Swapping residues in an antibody against a Rhizobium ANTAR domain-containing protein

The surface covered by this antibody Fv lay on an ANTAR domain-containing protein from an unclassified Rhizobium. It comprised a partly hydrophobic helical face, held mostly by the light chain, and an adjoining proline-rich loop, held mostly by the heavy chain. All structures and effects on binding described here came from computation, not from experiment.

Target sequence: MPAPIEPIADLGLINSALKILCREAGIERDRREVLQVATLLMSLWKQGVRDQETMVELARRALAEVAPPASPGMREDASPDPC

Starting antibody: VH: DVQLQESGPSLVKPSQTLSLTCSVTGDSITSRWWSWIRKFPGNRLEYMGYVRSDGSVYYNPSLKSRISITRDTSKNQYYLDLNSVTTEDTATYYCANGGMRYWGQGTLVTVSA VL: DIVLTQSPATLSVTPGNSVSLSCRASQSVGMVLHWYQQKSHESPRLLIKAIFILVSGIPSRFSGSGSGTDFTLSINSVETEDFGMYFCQQSFGPSITFGGGTKLEIK

In silico complex, binder last:
């Protein structure tokens, strides 16, 4: 069945991203925290995010797991965070 | 589980360098990104900068000519240096993890002649 | 820099009543908007991350909502322990900024 948020939402994409994020956060057995991350991913889908790598990275940023990307004009950063 | 503790002088004279240490326990400083924040009299918060797991840094543009954030991975500590301070730099200084889930207790630094 | 404007600057409330605190961003911050509480003589405490995600250990009377540039922190049935400063904060980047704060005080 399509996701209830949108008739055409890609449940495979969203579930794949959810597994990655919940494993990284160590919350796989916490139903409330999993639901909150799932809701975040559904919000990103509604905003037009259609790529798993992009969805996971935007979620990591929103969850404060990674630093924001460097500004093009900033000279203190050596590179985007590779990890 | 992560604990942070600021240390350093509570009084600094104008034109000197303010130097603070954050001691981290419960996690390795190379596994996360780490922040410095300050609170001015009047309850205004300012994000000062961070150091990433790979050692790269970000500085608030308003401070970037005066600020340096460094670390010593063998001591599991990271540092704030703020050069050429004035009385406007009087504030409570906090260290925190990058996502600011865990905060130190804060240390008041007064800049006065 | 992304400017976060919080209103009102001070909010007086009788315990038991509900309140909403406003945070407006000068440009979109996506989902990367967080809320902090700071009581007198304490360090800030993260309440909500990513607009609506309630941090573990924070009472369920706190909730967050909003999108784009307009965000709200709601406290249902304010308790005496809730008085203090509240800050929104964005990490959409490249800068990281805080709002000016709202002081929640007893009426």
């Amino acid at each position: 069945m399509p996701a209830p948020i949108e008739p055409i939402a890609d449940l495979g994409l969203i579930n794949s991203a959810l597994k990655i994020l919940c494993r990284e956060a160590g919350i796989e057995r916490d139903r409330r925290e999993v639901l909150q991350v799932a809701t975040l991913l559904m919000s990103l889908w509604k905003q037009g995010v259609r790529d798993q790598e992009t969805m996971v990275e935007l979620a990591r940023r929103a969850l404060a797991e990674v630093a924001p990307p460097a500004s093009p004009g900033m000279r203190e950063d050596a590179s985007p965070d590779p990890c | 589980d992560v604990q942070l503790q600021e240390s350093g002088p509570s009084l600094v004279k104008p034109s000197q360098t303010l130097s603070l240490t954050c001691s981290v326990t419960g996690d390795s400083i190379t596994s996360r990104w780490w922040s410095w924040i300050r609170k001015f009299p009047g309850n205004r918060l300012e994000y000062m900068g961070y150091v990433r797991s790979d050692g790269s840094v970000y500085y608030n543009p308003s401070l970037k000519s005066r600020i340096s954030i460094t670390r010593d991975t063998s001591k599991n500590q990271y540092y704030l240096d703020l050069n050429s301070v004035t009385t406007e730099d009087t504030a409570t200084y906090y260290c925190a993890n990058g996502g600011m889930r865990y905060w130190g207790q804060g240390t008041l630094v007064t800049v006065s002649a | 820099d992304i400017v976060l404007t919080q209103s009102p600057a001070t909010l007086s409330v009788t315990p038991g009543n509900s309140v909403s605190l406003s945070c407006r961003a000068s440009q979109s911050v996506g989902m990367v908007l967080h809320w902090y509480q700071q009581k007198s003589h304490e360090s800030p405490r993260l309440l909500i991350k990513a607009i609506f995600i309630l941090v573990s250990g924070i009472p369920s009377r706190f909730s967050g909502s909003g999108s784009g540039t307009d965000f709200t922190l709601s406290i249902n049935s304010v308790e005496t322990e809730d008085f203090g400063m509240y800050f929104c904060q964005q990490s959409f980047g490249p800068s990281i900024t805080f709002g000016g704060g709202t002081k929640l005080e007893i009426k």

Numbering runs sequentially along each chain, and residues without a heavy-chain or light-chain label belong to the target. Each round was built on and compared with the best design so far, called the reference.

Round 1 combined heavy-chain Tyr58Phe with light-chain Ala50Pro, Phe52Leu and Phe92Lys. Heavy-chain Tyr58 had no steady contact. Light-chain Ala50 lay against Leu40 and Ala62, light-chain Phe52 against Thr39 and Leu40, and the backbone of light-chain Phe92 hydrogen-bonded to Arg61. The variant's predicted affinity decreased sharply. No reliable pose emerged, and no single swap could be blamed.

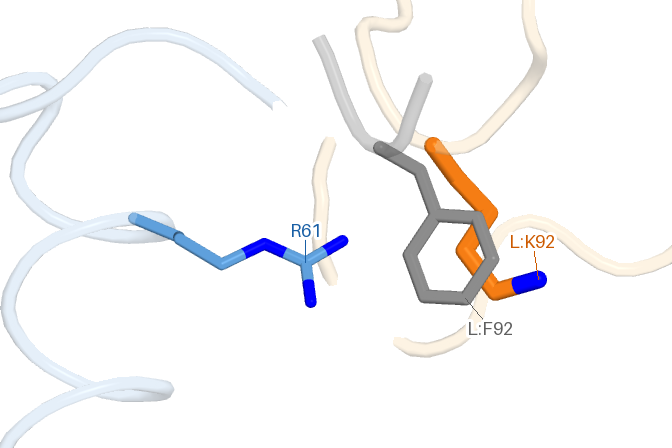
Light-chain Phe92Lys is overlaid on the earlier pose near Arg61, with the old side chain gray, the new one orange and the target blue. Dashes in these pictures mark polar contacts in a single prediction; the discussion ignores those that don't recur across predictions.

Round 2 tried heavy-chain Trp33Tyr, replacing an indole that rested on Val66, Ala67 and Pro68. According to the prediction, this made the antibody much worse at holding the target. Tyrosine kept Val66 and Ala67, but the pose shifted and light-chain contacts with Gln36 and Leu40 were lost. The broader indole probably seated the loop better.

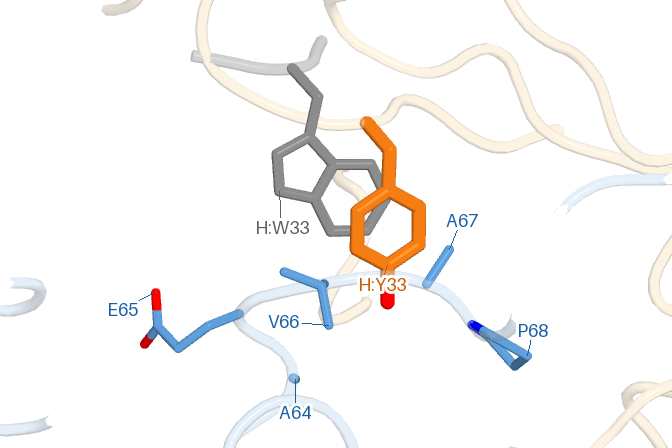
Heavy-chain Trp33Tyr is shown beside target residues Ala64 through Pro68.

Round 3 made light-chain Ile53Arg, where isoleucine touched Gln36 and Leu40. Once the swap was made, the antibody was expected to grip far more loosely than the reference. The model could not place it confidently, so a poor fit for the bulky guanidinium group remained only a guess.

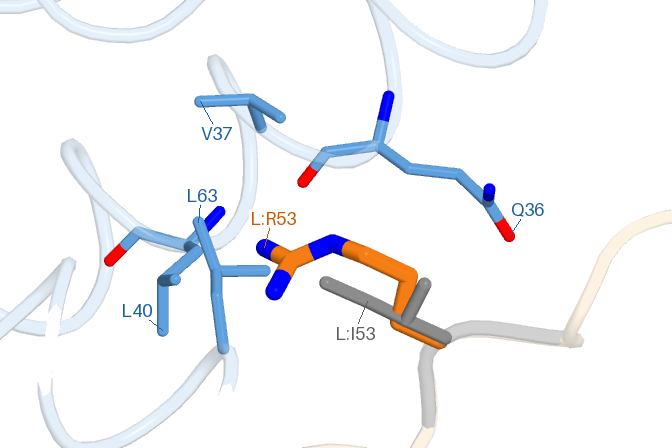
Light-chain Ile53Arg is overlaid on the earlier pose near Gln36, Val37, Leu40 and Leu63.

Round 4 introduced light-chain Gly30Tyr at a CDR-L1 position with no steady contact. In this antibody, the swap boosted predicted binding. The ring settled against Leu44, Gln47 and Val49, while light-chain His34 and Ala50 gained contacts with Ala62, although some CDR-L2 contacts were lost. Tyrosine likely covered a largely nonpolar patch that glycine had left bare. This variant became the reference.

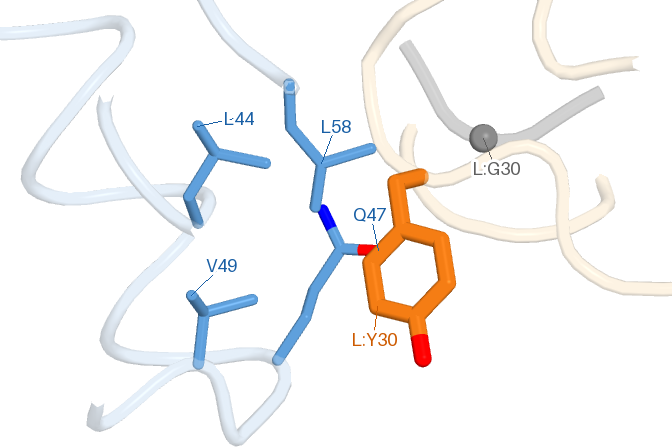
Light-chain Gly30Tyr is shown with Leu44, Gln47, Val49 and Leu58.

Round 5 joined heavy-chain Gly55Ala and Ser56Arg to light-chain Phe52Tyr and Ser91Lys. The backbone of heavy-chain Gly55 bonded to Arg75, which heavy-chain Ser56 grazed. Light-chain Phe52 covered Gln36, Thr39 and Leu40, and light-chain Ser91 brushed Arg61 and Pro68. The computed result was a large loss in affinity. The tyrosine added backbone-directed hydrogen bonds, but both heavy-chain positions let go, and the shifted pose lost its bonds to Pro68. Placing positive charges near Arg61 and Arg75 may have contributed.

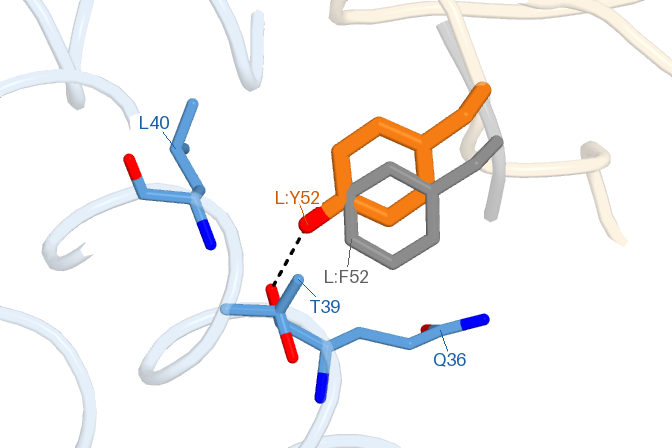
Light-chain Phe52Tyr is shown with Gln36, Thr39 and Leu40.

Round 6 tested heavy-chain Tyr50Glu, removing a side chain that lay on Ala67 and hydrogen-bonded to the Pro68 backbone. Predicted affinity decreased. Glutamate formed a salt bridge with Arg75, but the pose moved, and heavy-chain Arg52 and light-chain Ile96 lost Pro68 as well. Here the new charge pair apparently did not repay the weakened hold on the loop.

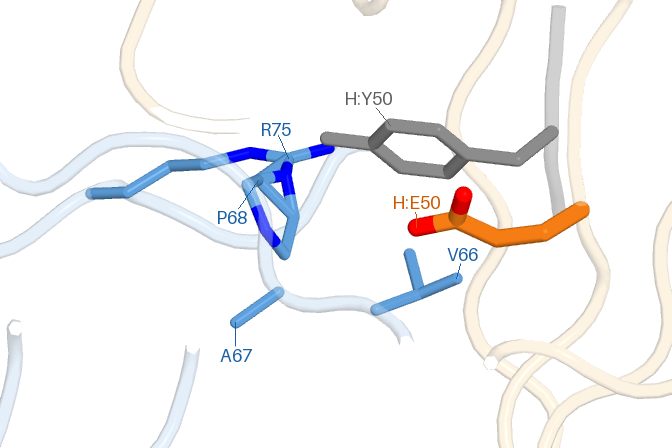
Heavy-chain Tyr50Glu is shown with Val66, Ala67, Pro68 and Arg75.

Round 7 brought together heavy-chain Tyr58Leu and light-chain Met31Glu, Phe52Thr and Phe92Tyr. Heavy-chain Tyr58 now touched Met74. Light-chain Met31 lay on Leu40, Ser43 and Leu44, light-chain Phe52 on Gln36, Thr39 and Leu40, and light-chain Phe92 met Leu58 and Arg61. The prediction made this variant much worse at holding the target. The leucine and threonine lost contact, the tyrosine kept its partners, and the glutamate added hydrogen bonds to Ser43 and Gln47. Lost ring packing and a charge beside leucines were both plausible costs.

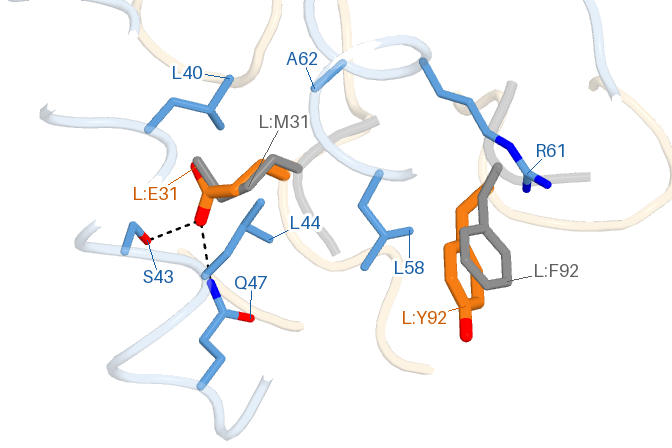
Light-chain Met31Glu and Phe92Tyr are shown with Leu40, Ser43, Leu44, Gln47, Leu58 and Arg61.

Round 8 combined heavy-chain Trp33Ser with light-chain Met31Phe, Phe52Tyr and Ser91Trp. The tryptophan had covered Val66 through Pro68, the methionine and phenylalanine had flanked Leu40, and the serine had skimmed Arg61 and Pro68. With these swaps, the modelled grip was far looser than that of the reference. No dependable pose was found. Removing the indole was a suspect after round 2, but its effect was not isolated.

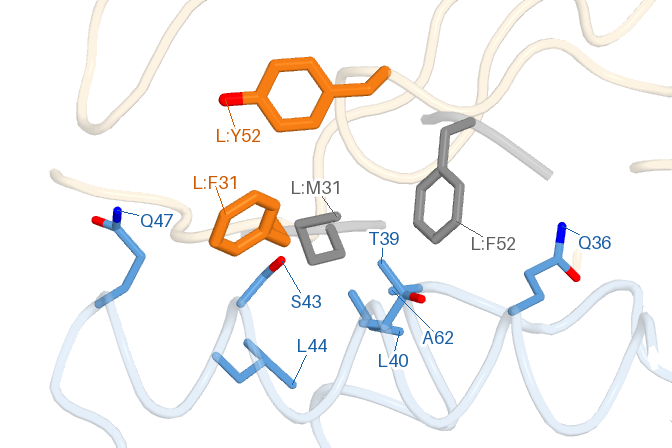
Light-chain Met31Phe and Phe52Tyr are shown with Gln36, Thr39, Leu40, Ser43 and Leu44.

Round 9 made heavy-chain Arg32Gly and light-chain Ile51Val, Ser91Gly and Phe92Tyr. The first two positions had no steady contact, the serine only brushed Arg61 and Pro68, and the phenylalanine touched Leu58 and bonded through its backbone to Arg61. Together, the swaps boosted predicted binding. Light-chain Gly91 gained a backbone hydrogen bond to Arg61, and light-chain Tyr92 kept the old contacts. Heavy-chain Trp33 traded Pro68 for Glu65, while heavy-chain Tyr50 and Val51 reached Ala70 and Glu76, respectively. Glycine may have let CDR-L3 approach more closely, though no swap earned the credit alone. All four passed into the new reference.

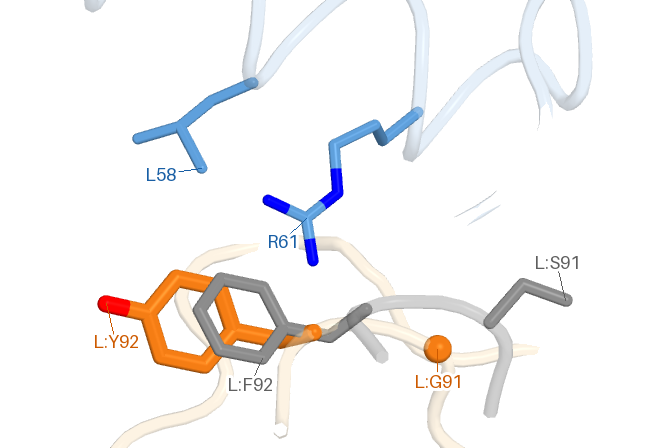
Light-chain Phe92Tyr and Ser91Gly are shown with Leu58 and Arg61.

Round 10 combined heavy-chain Tyr50Asp, Tyr58Asp and Tyr59Phe with light-chain His34Tyr. Heavy-chain Tyr50 held Ala67, Pro68 and Ala70, heavy-chain Tyr58 grazed Pro69 through Ser71, and heavy-chain Tyr59 met Ser71 and Met74. Light-chain His34 touched Ala62. The calculation showed essentially no change in affinity, and the reference stayed. Heavy-chain Asp50 lost contact, but heavy-chain Asp58 bonded to the Ser71 backbone, heavy-chain Phe59 met Glu76, and light-chain Tyr34 bonded to the Arg61 backbone. Gains and losses perhaps cancelled.

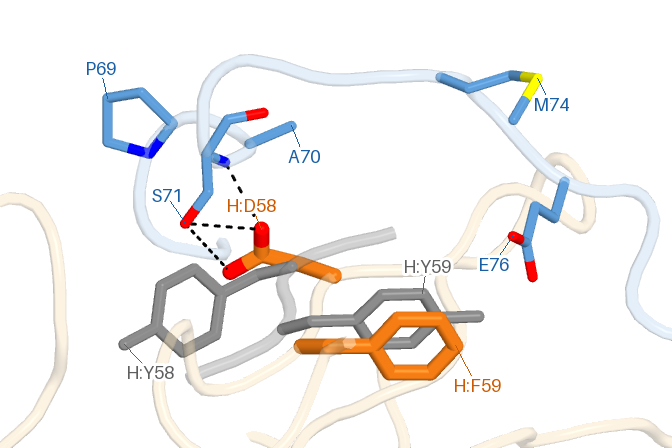
Heavy-chain Tyr58Asp and Tyr59Phe are shown with Pro69, Ala70, Ser71, Met74 and Glu76.

Round 11 tried light-chain Phe52Tyr alone, at the ring covering Gln36, Thr39 and Leu40. Predicted affinity was maintained, and the swap was not kept. Tyrosine stayed on Thr39 and Leu40 and hydrogen-bonded to the backbones of Gln36 and Leu40, while light-chain Ala50 lost Leu40. The hydroxyl seemed to add little net benefit, and it probably did not explain rounds 5 and 8 by itself.

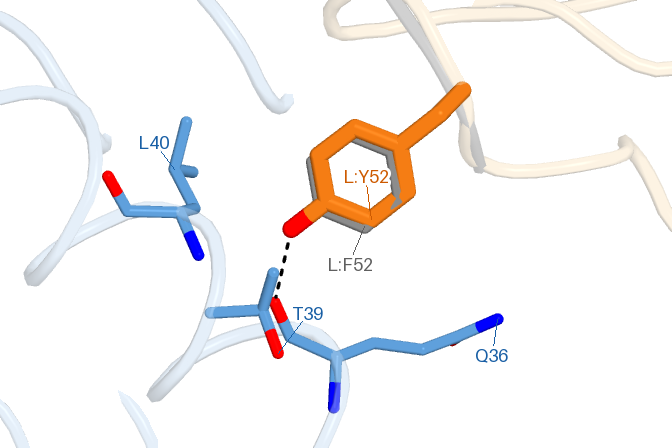
Light-chain Phe52Tyr is shown against Gln36, Thr39 and Leu40.

Round 12 tested light-chain Ala50Tyr. The alanine touched Leu40 and Ala62 and shared a backbone hydrogen bond with the latter. The prediction left the antibody much worse at holding the target. No convincing pose formed, plausibly because so close an approach left no room for a ring.

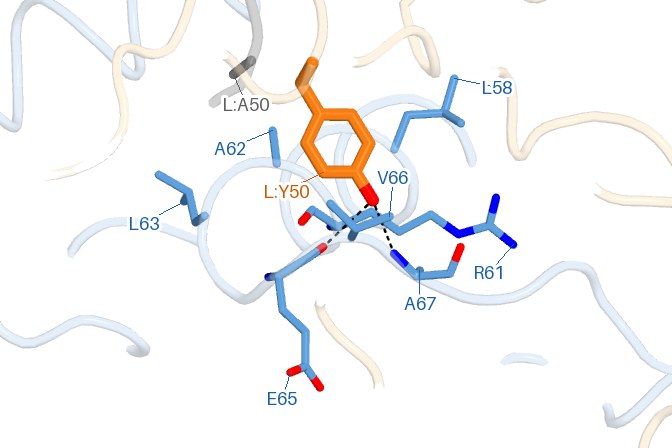
Light-chain Ala50Tyr is shown with Leu58, Arg61, Ala62 and Leu63.

Round 13 made light-chain Ile53Lys, where isoleucine now touched only Gln36. The variant was expected to grip about as tightly as the reference, which was retained. Lysine lay along Gln36 and Leu63 and formed a salt bridge with Glu33, whose benefit may have been offset by the cost of shedding water. Positive charge was thus tolerable here, and the contacts did not explain why arginine had fared differently in the starting design.

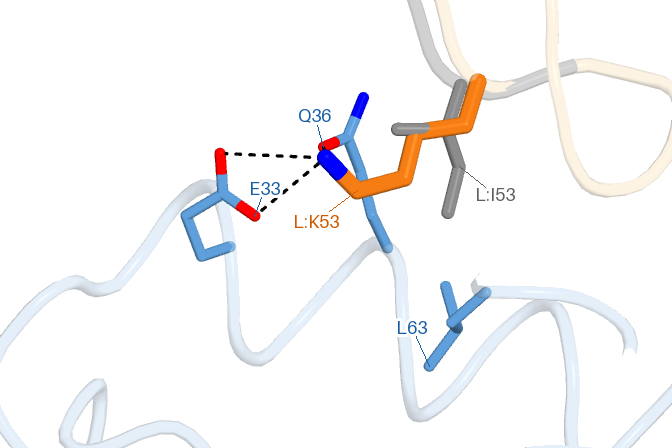
Light-chain Ile53Lys is shown with Glu33, Gln36 and Leu63.

Round 14 grouped light-chain Ile53Pro, Gly91Tyr, Tyr92Ser and Gly93Ala. The isoleucine touched Gln36, the three CDR-L3 residues bonded to or grazed Arg61, and the tyrosine also covered Leu58. These swaps greatly reduced predicted binding. Light-chain Tyr91 met Arg61, Ala64 and Pro68 but lacked the backbone bond, and light-chain Ala93 reached Pro69. The serine lost Leu58, the proline only skimmed Gln36, and nearby packing on Leu40, Ala62 and Leu63 disappeared. The light chain probably sat less snugly on the helices.

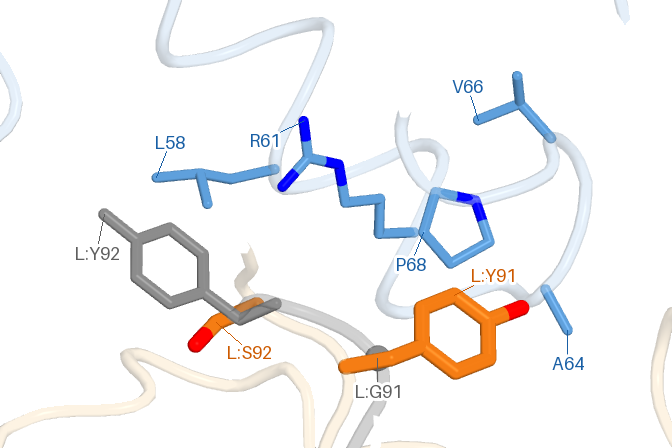
Light-chain Gly91Tyr and Tyr92Ser are shown with Leu58, Arg61, Ala64, Val66 and Pro68.

Round 15 paired heavy-chain Val51Ala and Asp54Ile with light-chain Phe52Leu and Tyr92Phe. The valine touched Glu76, and the aspartate's backbone bonded to Arg75. The phenylalanine covered Gln36, Thr39 and Leu40, and the tyrosine met Leu58 and Arg61. The computed outcome was a loss in affinity. Both heavy-chain positions disengaged, neighboring bonds to Ala70, Ser71 and Glu76 vanished, and light-chain Leu52 kept only Thr39, while light-chain Phe92 retained its partners. Thinner contact on loop and helix alike may have been responsible.

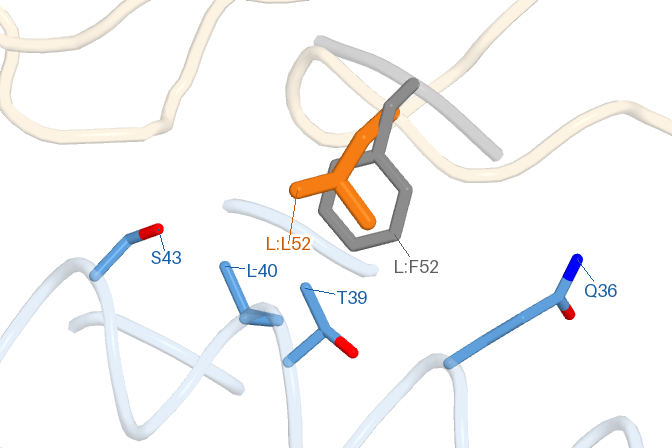
Light-chain Phe52Leu is shown with Gln36, Thr39, Leu40 and Ser43.

The best design overall was that of round 9, carrying heavy-chain Arg32Gly and light-chain Gly30Tyr, Ile51Val, Ser91Gly and Phe92Tyr. It had a confidently modelled interface and was predicted to bind far better than the starting antibody.

Final antibody: VH: DVQLQESGPSLVKPSQTLSLTCSVTGDSITSGWWSWIRKFPGNRLEYMGYVRSDGSVYYNPSLKSRISITRDTSKNQYYLDLNSVTTEDTATYYCANGGMRYWGQGTLVTVSA VL: DIVLTQSPATLSVTPGNSVSLSCRASQSVYMVLHWYQQKSHESPRLLIKAVFILVSGIPSRFSGSGSGTDFTLSINSVETEDFGMYFCQQGYGPSITFGGGTKLEIK

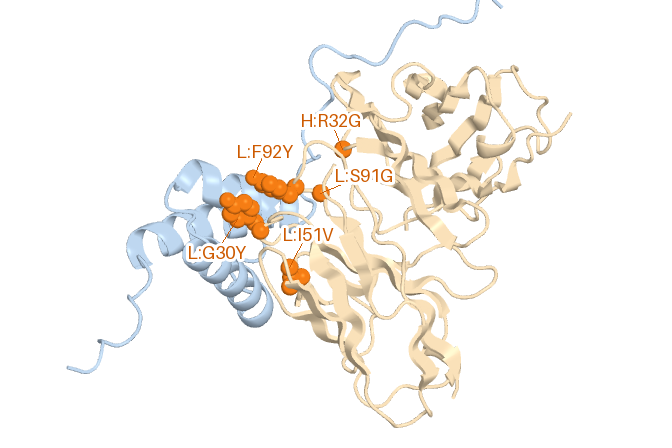
The final complex is shown with the target pale blue, the antibody pale orange and the changed side chains as orange spheres.

On the helical face, the predictions favored tyrosine at light-chain 30, over Leu44, Gln47 and Val49, and a small residue at light-chain 50, against Ala62. Less certainly, since the evidence came largely from combined swaps, they favored methionine at light-chain 31, an aromatic ring at light-chain 52 and 92, over Leu40 and Leu58, and glycine at light-chain 91, beside Arg61. Along the loop, they favored tryptophan at heavy-chain 33 and a CDR-H2 able to bond with Pro68 through Glu76, with tyrosine preferred to glutamate at heavy-chain 50. They argued against bulk at light-chain 50, a smaller ring at heavy-chain 33 and, in the starting design, arginine at light-chain 53. New salt bridges brought no predicted gain, whereas covering an unused nonpolar patch did.